# Designing a minibinder against a guanylate kinase-like protein

The target was a guanylate kinase-like domain-containing protein from the Parcubacteria group.

Target sequence: MTISGASGTGKSAIIRAQLNWASHLASLVLSTTMRLPRVKEPDMWGEYEYISMTEFELLESQDAFLWVMNVAGNKYGTKKSVLDEILQRDRKKIGLMILAPHTLSALKEYAPGQVYSFYILSPEESELKRRMVARGDSPETVESRIAERREWDEWALQNESIIDEYLVNNESILKPAARVLATIIDLSKRD

Starting binder: MMSFAELFQLLKGIKTAEEAKEKLEKVVKTHKNVDPKYVDAINFMFMSVYGDNRDDPWEEFKKKYGLDDDEVLDLLREFADEIDKQ

Co-folded model of the target and the binder:
Amino acid sequence: MTISGASGTGKSAIIRAQLNWASHLASLVLSTTMRLPRVKEPDMWGEYEYISMTEFELLESQDAFLWVMNVAGNKYGTKKSVLDEILQRDRKKIGLMILAPHTLSALKEYAPGQVYSFYILSPEESELKRRMVARGDSPETVESRIAERREWDEWALQNESIIDEYLVNNESILKPAARVLATIIDLSKRD
Amino acid sequence: MMSFAELFQLLKGIKTAEEAKEKLEKVVKTHKNVDPKYVDAINFMFMSVYGDNRDDPWEEFKKKYGLDDDEVLDLLREFADEIDKQ
């Protein structure tokens, strides 16, 4: 199970809710990075395996990652060995991942029939503009953030063949989080 | 005894952890047949979404009320279904 969406759409909060509600049905699948940890205080769910640049490049040279991305000078990837473990070991324990949506095709080829993908759509632009203006954001900041979210959402809507379900976080994270929970429970009961 | 669905019907329209806490306190004060396990489960589910980070209390919850994993799953599924009705 994967969750994708633009920054600030609630991906992490939804994952945390699943791990709190149903830790016996689901586990977090860690991607790997050579980036230094951003948060100094412990996170209950942990987002990444942190390794050195030298270790990352060695693994990359060994073709150990299903994909590798470079974002702002930092590399990220998911190890094939981590995916193999969650896919082979326990049909009742669903792997939860946050992924950039363009990596979903590779994942679905690697694990055919075993990937369910959510995409979280941004709230309505008029509501976003109202919130950003109310908090004092400059017109330039508002336009930039709206354009970024529009680009991501347009890509996702044009790629319906790799997105299994679209979620909306307009007012409350509760409804999309509950929808993900229902899917986890349904997937865990059969197959 | 009030069912989970009947209790949740009294909590319709809740969008925040503060609203859930306030309404649950009111329902407990005005109704005599509220099952405490449903109150605890609803509080936990809302706090897991809206609140701060917490340890998973399901092991303690299962022991307190004598529940197994399947019974907890039934509560979780009923919670998800009631939210979808909103």

All structures and binding outcomes here come from computation rather than experiment.

## Helix 5 and its neighbours

When Y50->F and I83->M were made in the starting binder, predicted binding stayed put. F50 gave up tyrosine's hydrogen bond to target S172 but still lay against target L174, while M83 covered target L174, K175 and A178 as isoleucine had. Hydrophobic contact seemed sufficient here, and the starting sequence remained the working design.

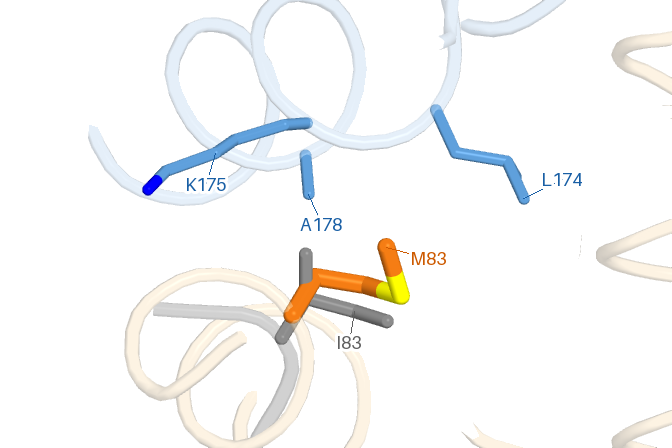
I83->M beside target L174, K175 and A178, with the old side chain gray, the new one orange and target residues blue. Here and below, any dashes link polar atoms that lie close in one sampled model; the description keeps to bonds found in a majority of the models.

For R54->I, D55->E and A80->M, modelled binding was lower. The backbone of I54 gained a hydrogen bond to target N20, and position 55 stayed off the interface. M80 met target A178 and A182, as alanine had. The contacts did not explain the loss, though methionine may have been too bulky.

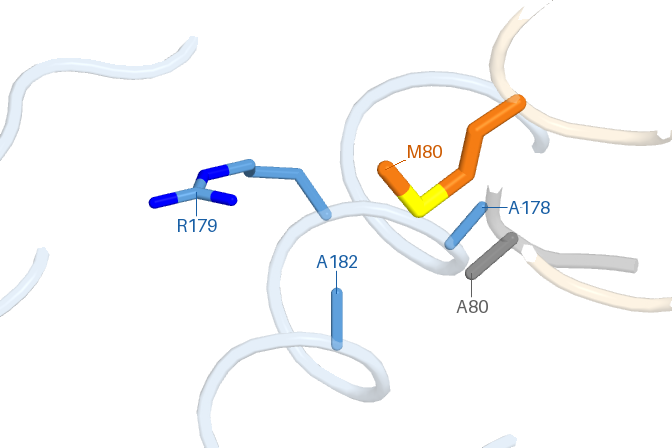
A80->M with target A178, R179 and A182.

Predicted affinity after F44->R and R77->E was essentially unchanged. Binder position 44 lost its contact with target W21. R77 had formed a salt bridge with target D186; E77 faced that like charge but paired with target K189 instead, which may have compensated.

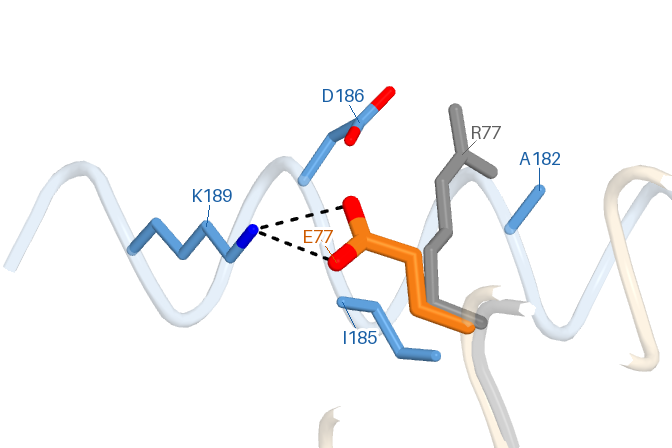
R77->E with target A182, I185, D186 and K189.

F44->A with A80->R left a much weaker predicted binder, with no reliable placement on the target. Since the previous mutant had tolerated losing F44, suspicion fell on the long, charged arginine, placed where the binder's A80 had fitted against target alanines.

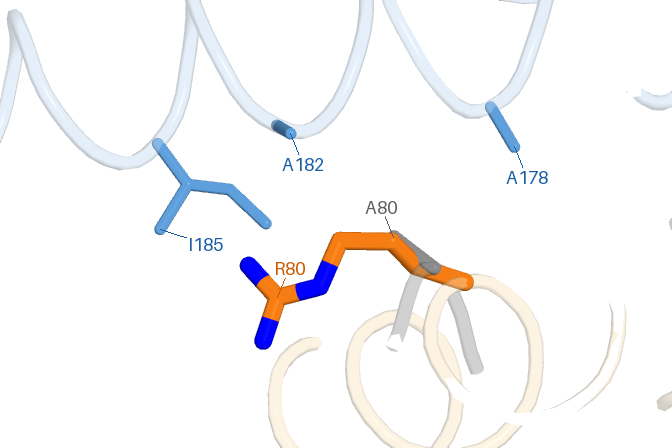
A80->R with target A178, A182 and I185.

When R77->I and D84->N were made, predicted binding went down. I77 retained contact with target I185 but lost target A182 and, unlike glutamate, could form no substitute salt bridge. N84 only grazed the target helix. Lost charge pairing was a plausible cause, although neither replacement was tested alone.

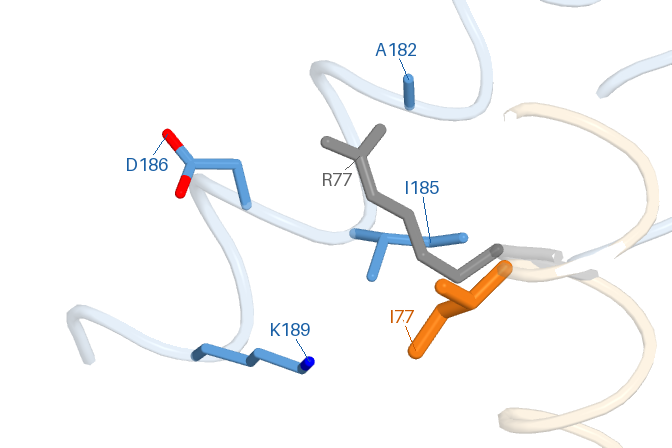
R77->I with target A182, I185, D186 and K189.

## Around target W21, H24 and L174

For R54->Y and W58->Y, computed binding was steady. Y54, like arginine, only brushed target N20. The binder's W58 had donated a hydrogen bond to the backbone of target W21, whereas Y58 rested on target H24 and hydrogen-bonded to it, apparently an even trade.

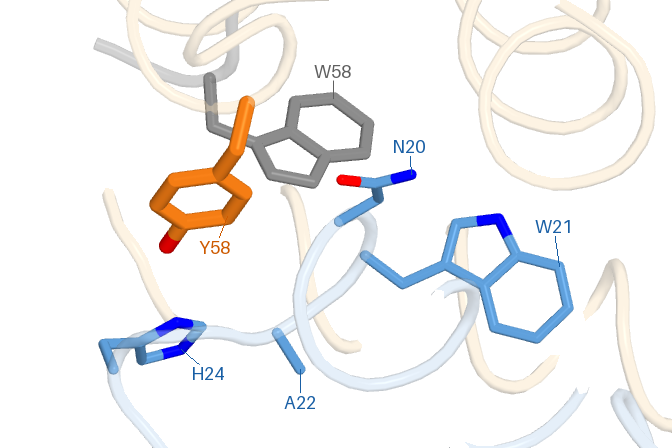
W58->Y with target N20, W21, A22 and H24.

Predicted affinity after N53->F, F79->L and I83->Y was reduced. F53 exchanged a hydrogen bond to target R16 for contact with target N20. L79 no longer reached target W21 or L174, and Y83 lost target A178. Thinner hydrophobic packing probably contributed.

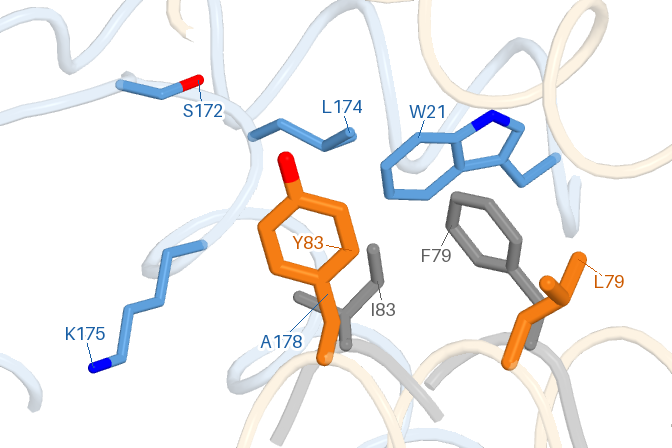
I83->Y and F79->L with target W21, S172, L174, K175 and A178.

Y50->F, L73->D and I83->F left an about equally good binder in the model. F50 again kept target L174, and F83 preserved isoleucine's contacts. D73 traded packing against target L25 for a hydrogen bond to target H24, suggesting that this position could be polar. The working design was still the starting one.

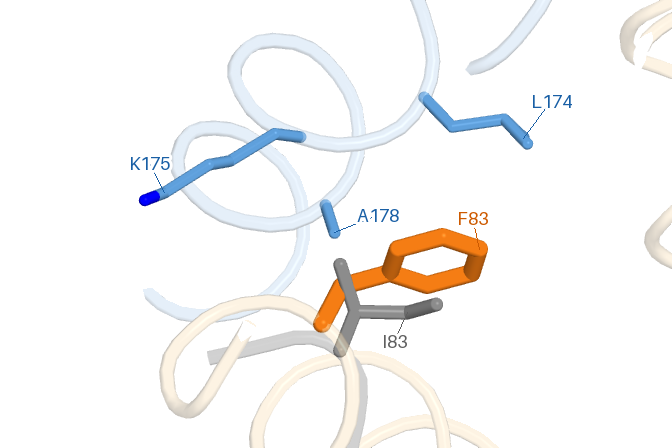
I83->F with target L174, K175 and A178.

When K15->W and L73->P were made, predicted binding fell sharply, and the model found no convincing complex. The binder's K15 had made no lasting target contact, while its L73 had lain against target L25. Aspartate had been tolerated at 73, so proline's tendency to break helices was a likelier cause than the missing leucine.

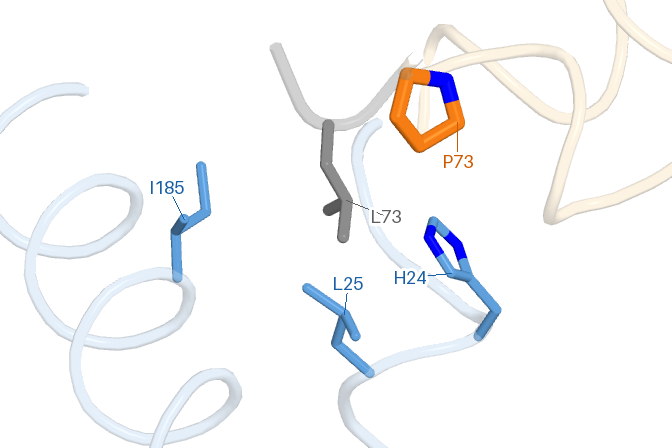
L73->P laid onto the earlier design's pose, with target H24, L25 and I185.

For K15->E, F46->L and I83->K, modelled binding was far lower, again without a dependable pose. Position 15 had been off the interface, but the binder's F46 and I83 had both touched target L174. Shrinking one and charging the other may have spoiled that hydrophobic patch.

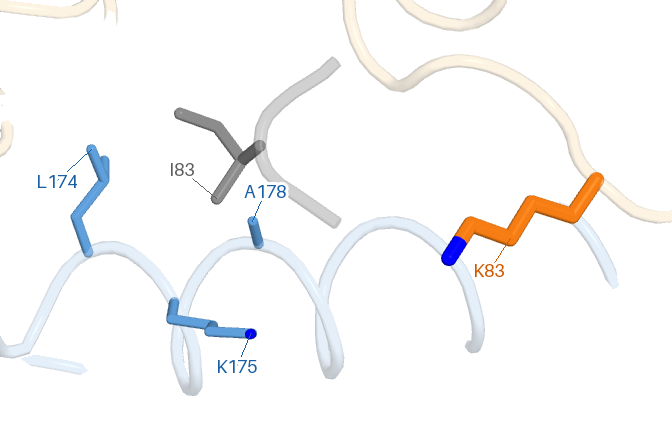
I83->K laid onto the earlier design's pose, with target L174, K175 and A178.

## The target's backbone and helix faces

Predicted affinity after S48->G, L76->Q and D84->Q was improved. Serine had rested against target N20 and W21; G48 made a backbone hydrogen bond to N20. Q76 replaced leucine's packing on target W21 and L181 with a hydrogen bond to the W21 backbone. Q84 bonded to the backbone of target K175, which aspartate had only skimmed, and lay against target R179.

Glutamine's long, neutral side chain can donate hydrogen bonds to backbone carbonyls, which may explain its fit. The gain belonged to the replacements as a group, and this mutant became the working design.

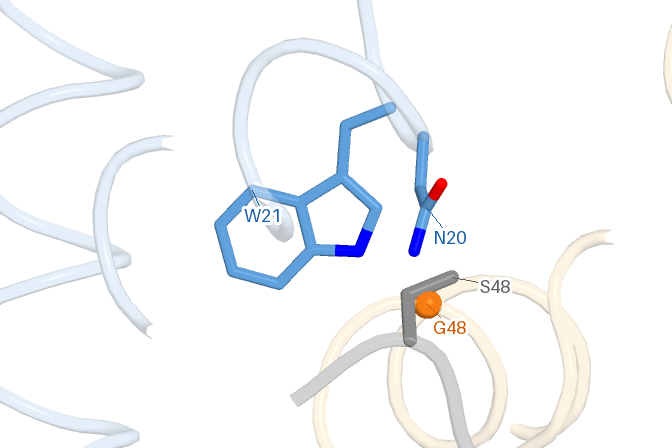
S48->G with target N20 and W21.

G51->W with A80->Y left a far weaker predicted binder that could not be placed with confidence. The binder's G51 had made no persistent target contact, though tryptophan could have strained its loop. A80 had sat against target A178, and its enlargement once more accompanied a loss, suggesting limited room.

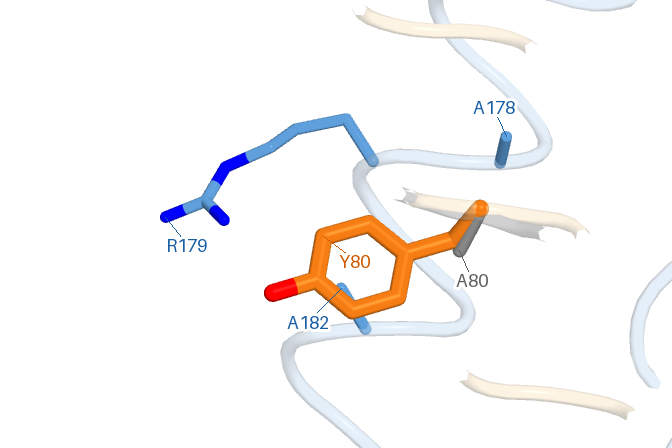
A80->Y with target A178, R179 and A182.

When F8->Y and A41->V were made, predicted binding went up. Y8 reached target L174, which phenylalanine had not steadily touched, while position 41 stayed away from the target. The binder's Y50, W58 and L73 also gained contact with target I173, W21 and I185, respectively. The pair may have seated the binder more snugly, and both were carried into the working design.

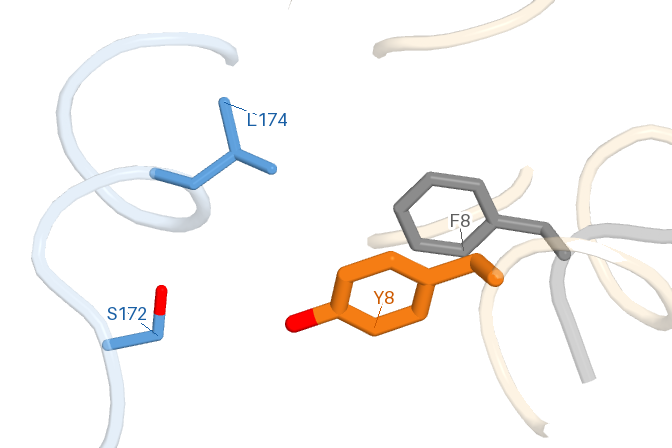
F8->Y with target S172 and L174, the old binder laid onto the new pose.

## The loop after helix 3 and the end of helix 5

For D52->P and R54->V, computed binding was steady. Neither original residue had held on to the target. P52 skimmed target R16 and N20, and V54 gained packing and a backbone hydrogen bond with N20. The binder's W58 lost its packing on target W21, perhaps offsetting this, and the mutant was not kept.

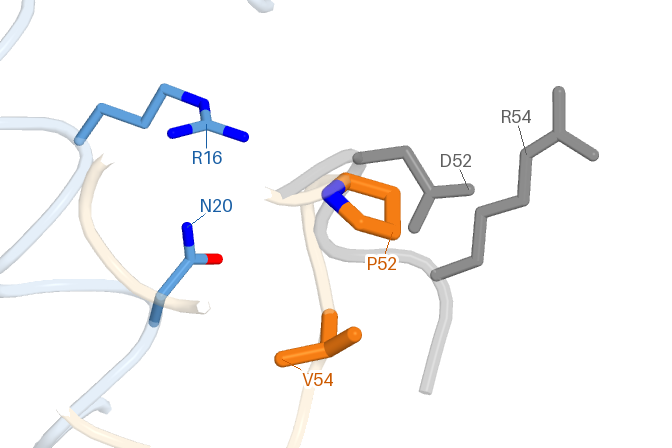
R54->V and D52->P with target R16 and N20, the old binder laid onto the new pose.

Predicted affinity after R54->V, F79->V and Q84->D was reduced. V54 again engaged target N20, but the small V79 lost target L174. D84 touched target R179 while giving up the hydrogen bond to the backbone of target K175. Either loss could have been responsible.

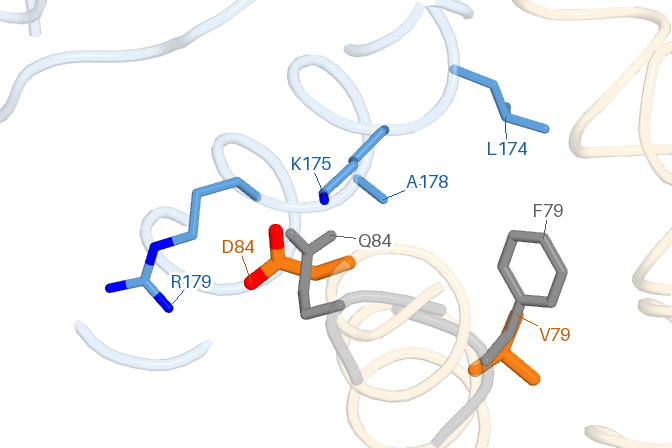
Q84->D and F79->V with target L174, K175, A178 and R179.

R54->V, D74->E and Q84->D left a weaker predicted binder. V54 made no lasting contact this time, and E74 lost aspartate's faint touch on target K189. D84 again lacked the bond to target K175. With the binder's F79 intact, this pointed more directly to the value of Q84, since a charged aspartate cannot donate that hydrogen bond.

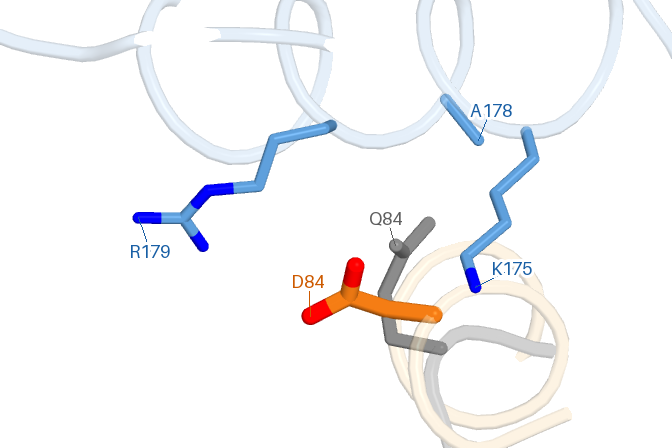
Q84->D with target K175, A178 and R179.

When F44->Y and Q86->L were made, predicted binding stayed put. Either ring at position 44 only grazed target W21. Position 86 bonded to target K175 through its own backbone, so the side chain probably mattered little. The working design was retained.

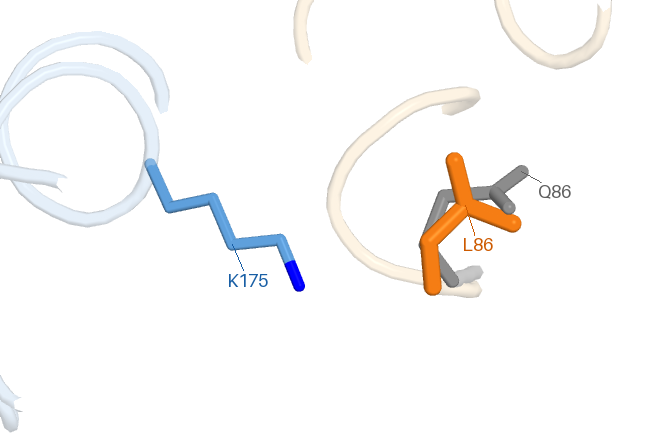
Q86->L with target K175.

For I83->K and Q84->S, modelled binding was far lower. K83 still touched target L174, K175 and A178, but brought a positive charge beside a leucine and a lysine. The short S84 lost the hydrogen bond to target K175, and the binder's Y8 slipped off target L174. Both replacements may have contributed.

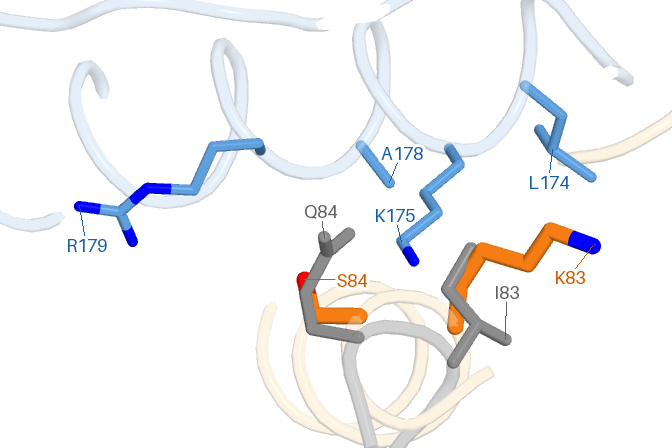
I83->K and Q84->S with target L174, K175, A178 and R179.

## What the target wants

The best design combined F8->Y, A41->V, S48->G, L76->Q and D84->Q. It had a confidently modelled interface and was predicted to bind far better than the start.

Final binder: MMSFAELYQLLKGIKTAEEAKEKLEKVVKTHKNVDPKYVDVINFMFMGVYGDNRDDPWEEFKKKYGLDDDEVLDLQREFADEIQKQ

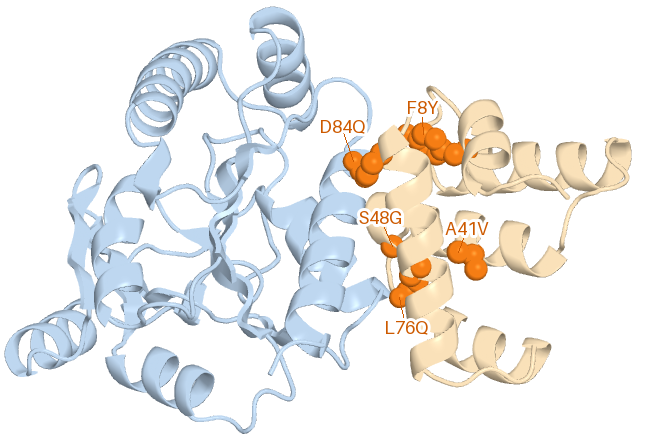
The final complex, with the target pale blue, the binder pale orange and side chains that differ from the start as orange spheres.

The predictions favored hydrophobic cover for target L174, supplied by the binder's Y8, F46, V49, F79 and I83, and for target W21, supplied by its M45, V49 and W58. Binder position 79 did best as phenylalanine, while 83 accepted isoleucine, methionine or phenylalanine. Position 80, facing target A178, did best as a small alanine.

Around this packing, the predictions favored G48 in the binder, bonding to target N20, and glutamines at 76 and 84, bonding to the backbone of target W21 and K175. Binder position 77 appeared to need a charge able to pair with target D186 or K189. Positions 44, 50, 54, 58, 73 and 86 allowed some variation.

The replacements to avoid, all judged from mutants with several changes, were bulky residues at binder position 80, proline at 73, lysine at 83, smaller residues at 79 and shorter ones at 84.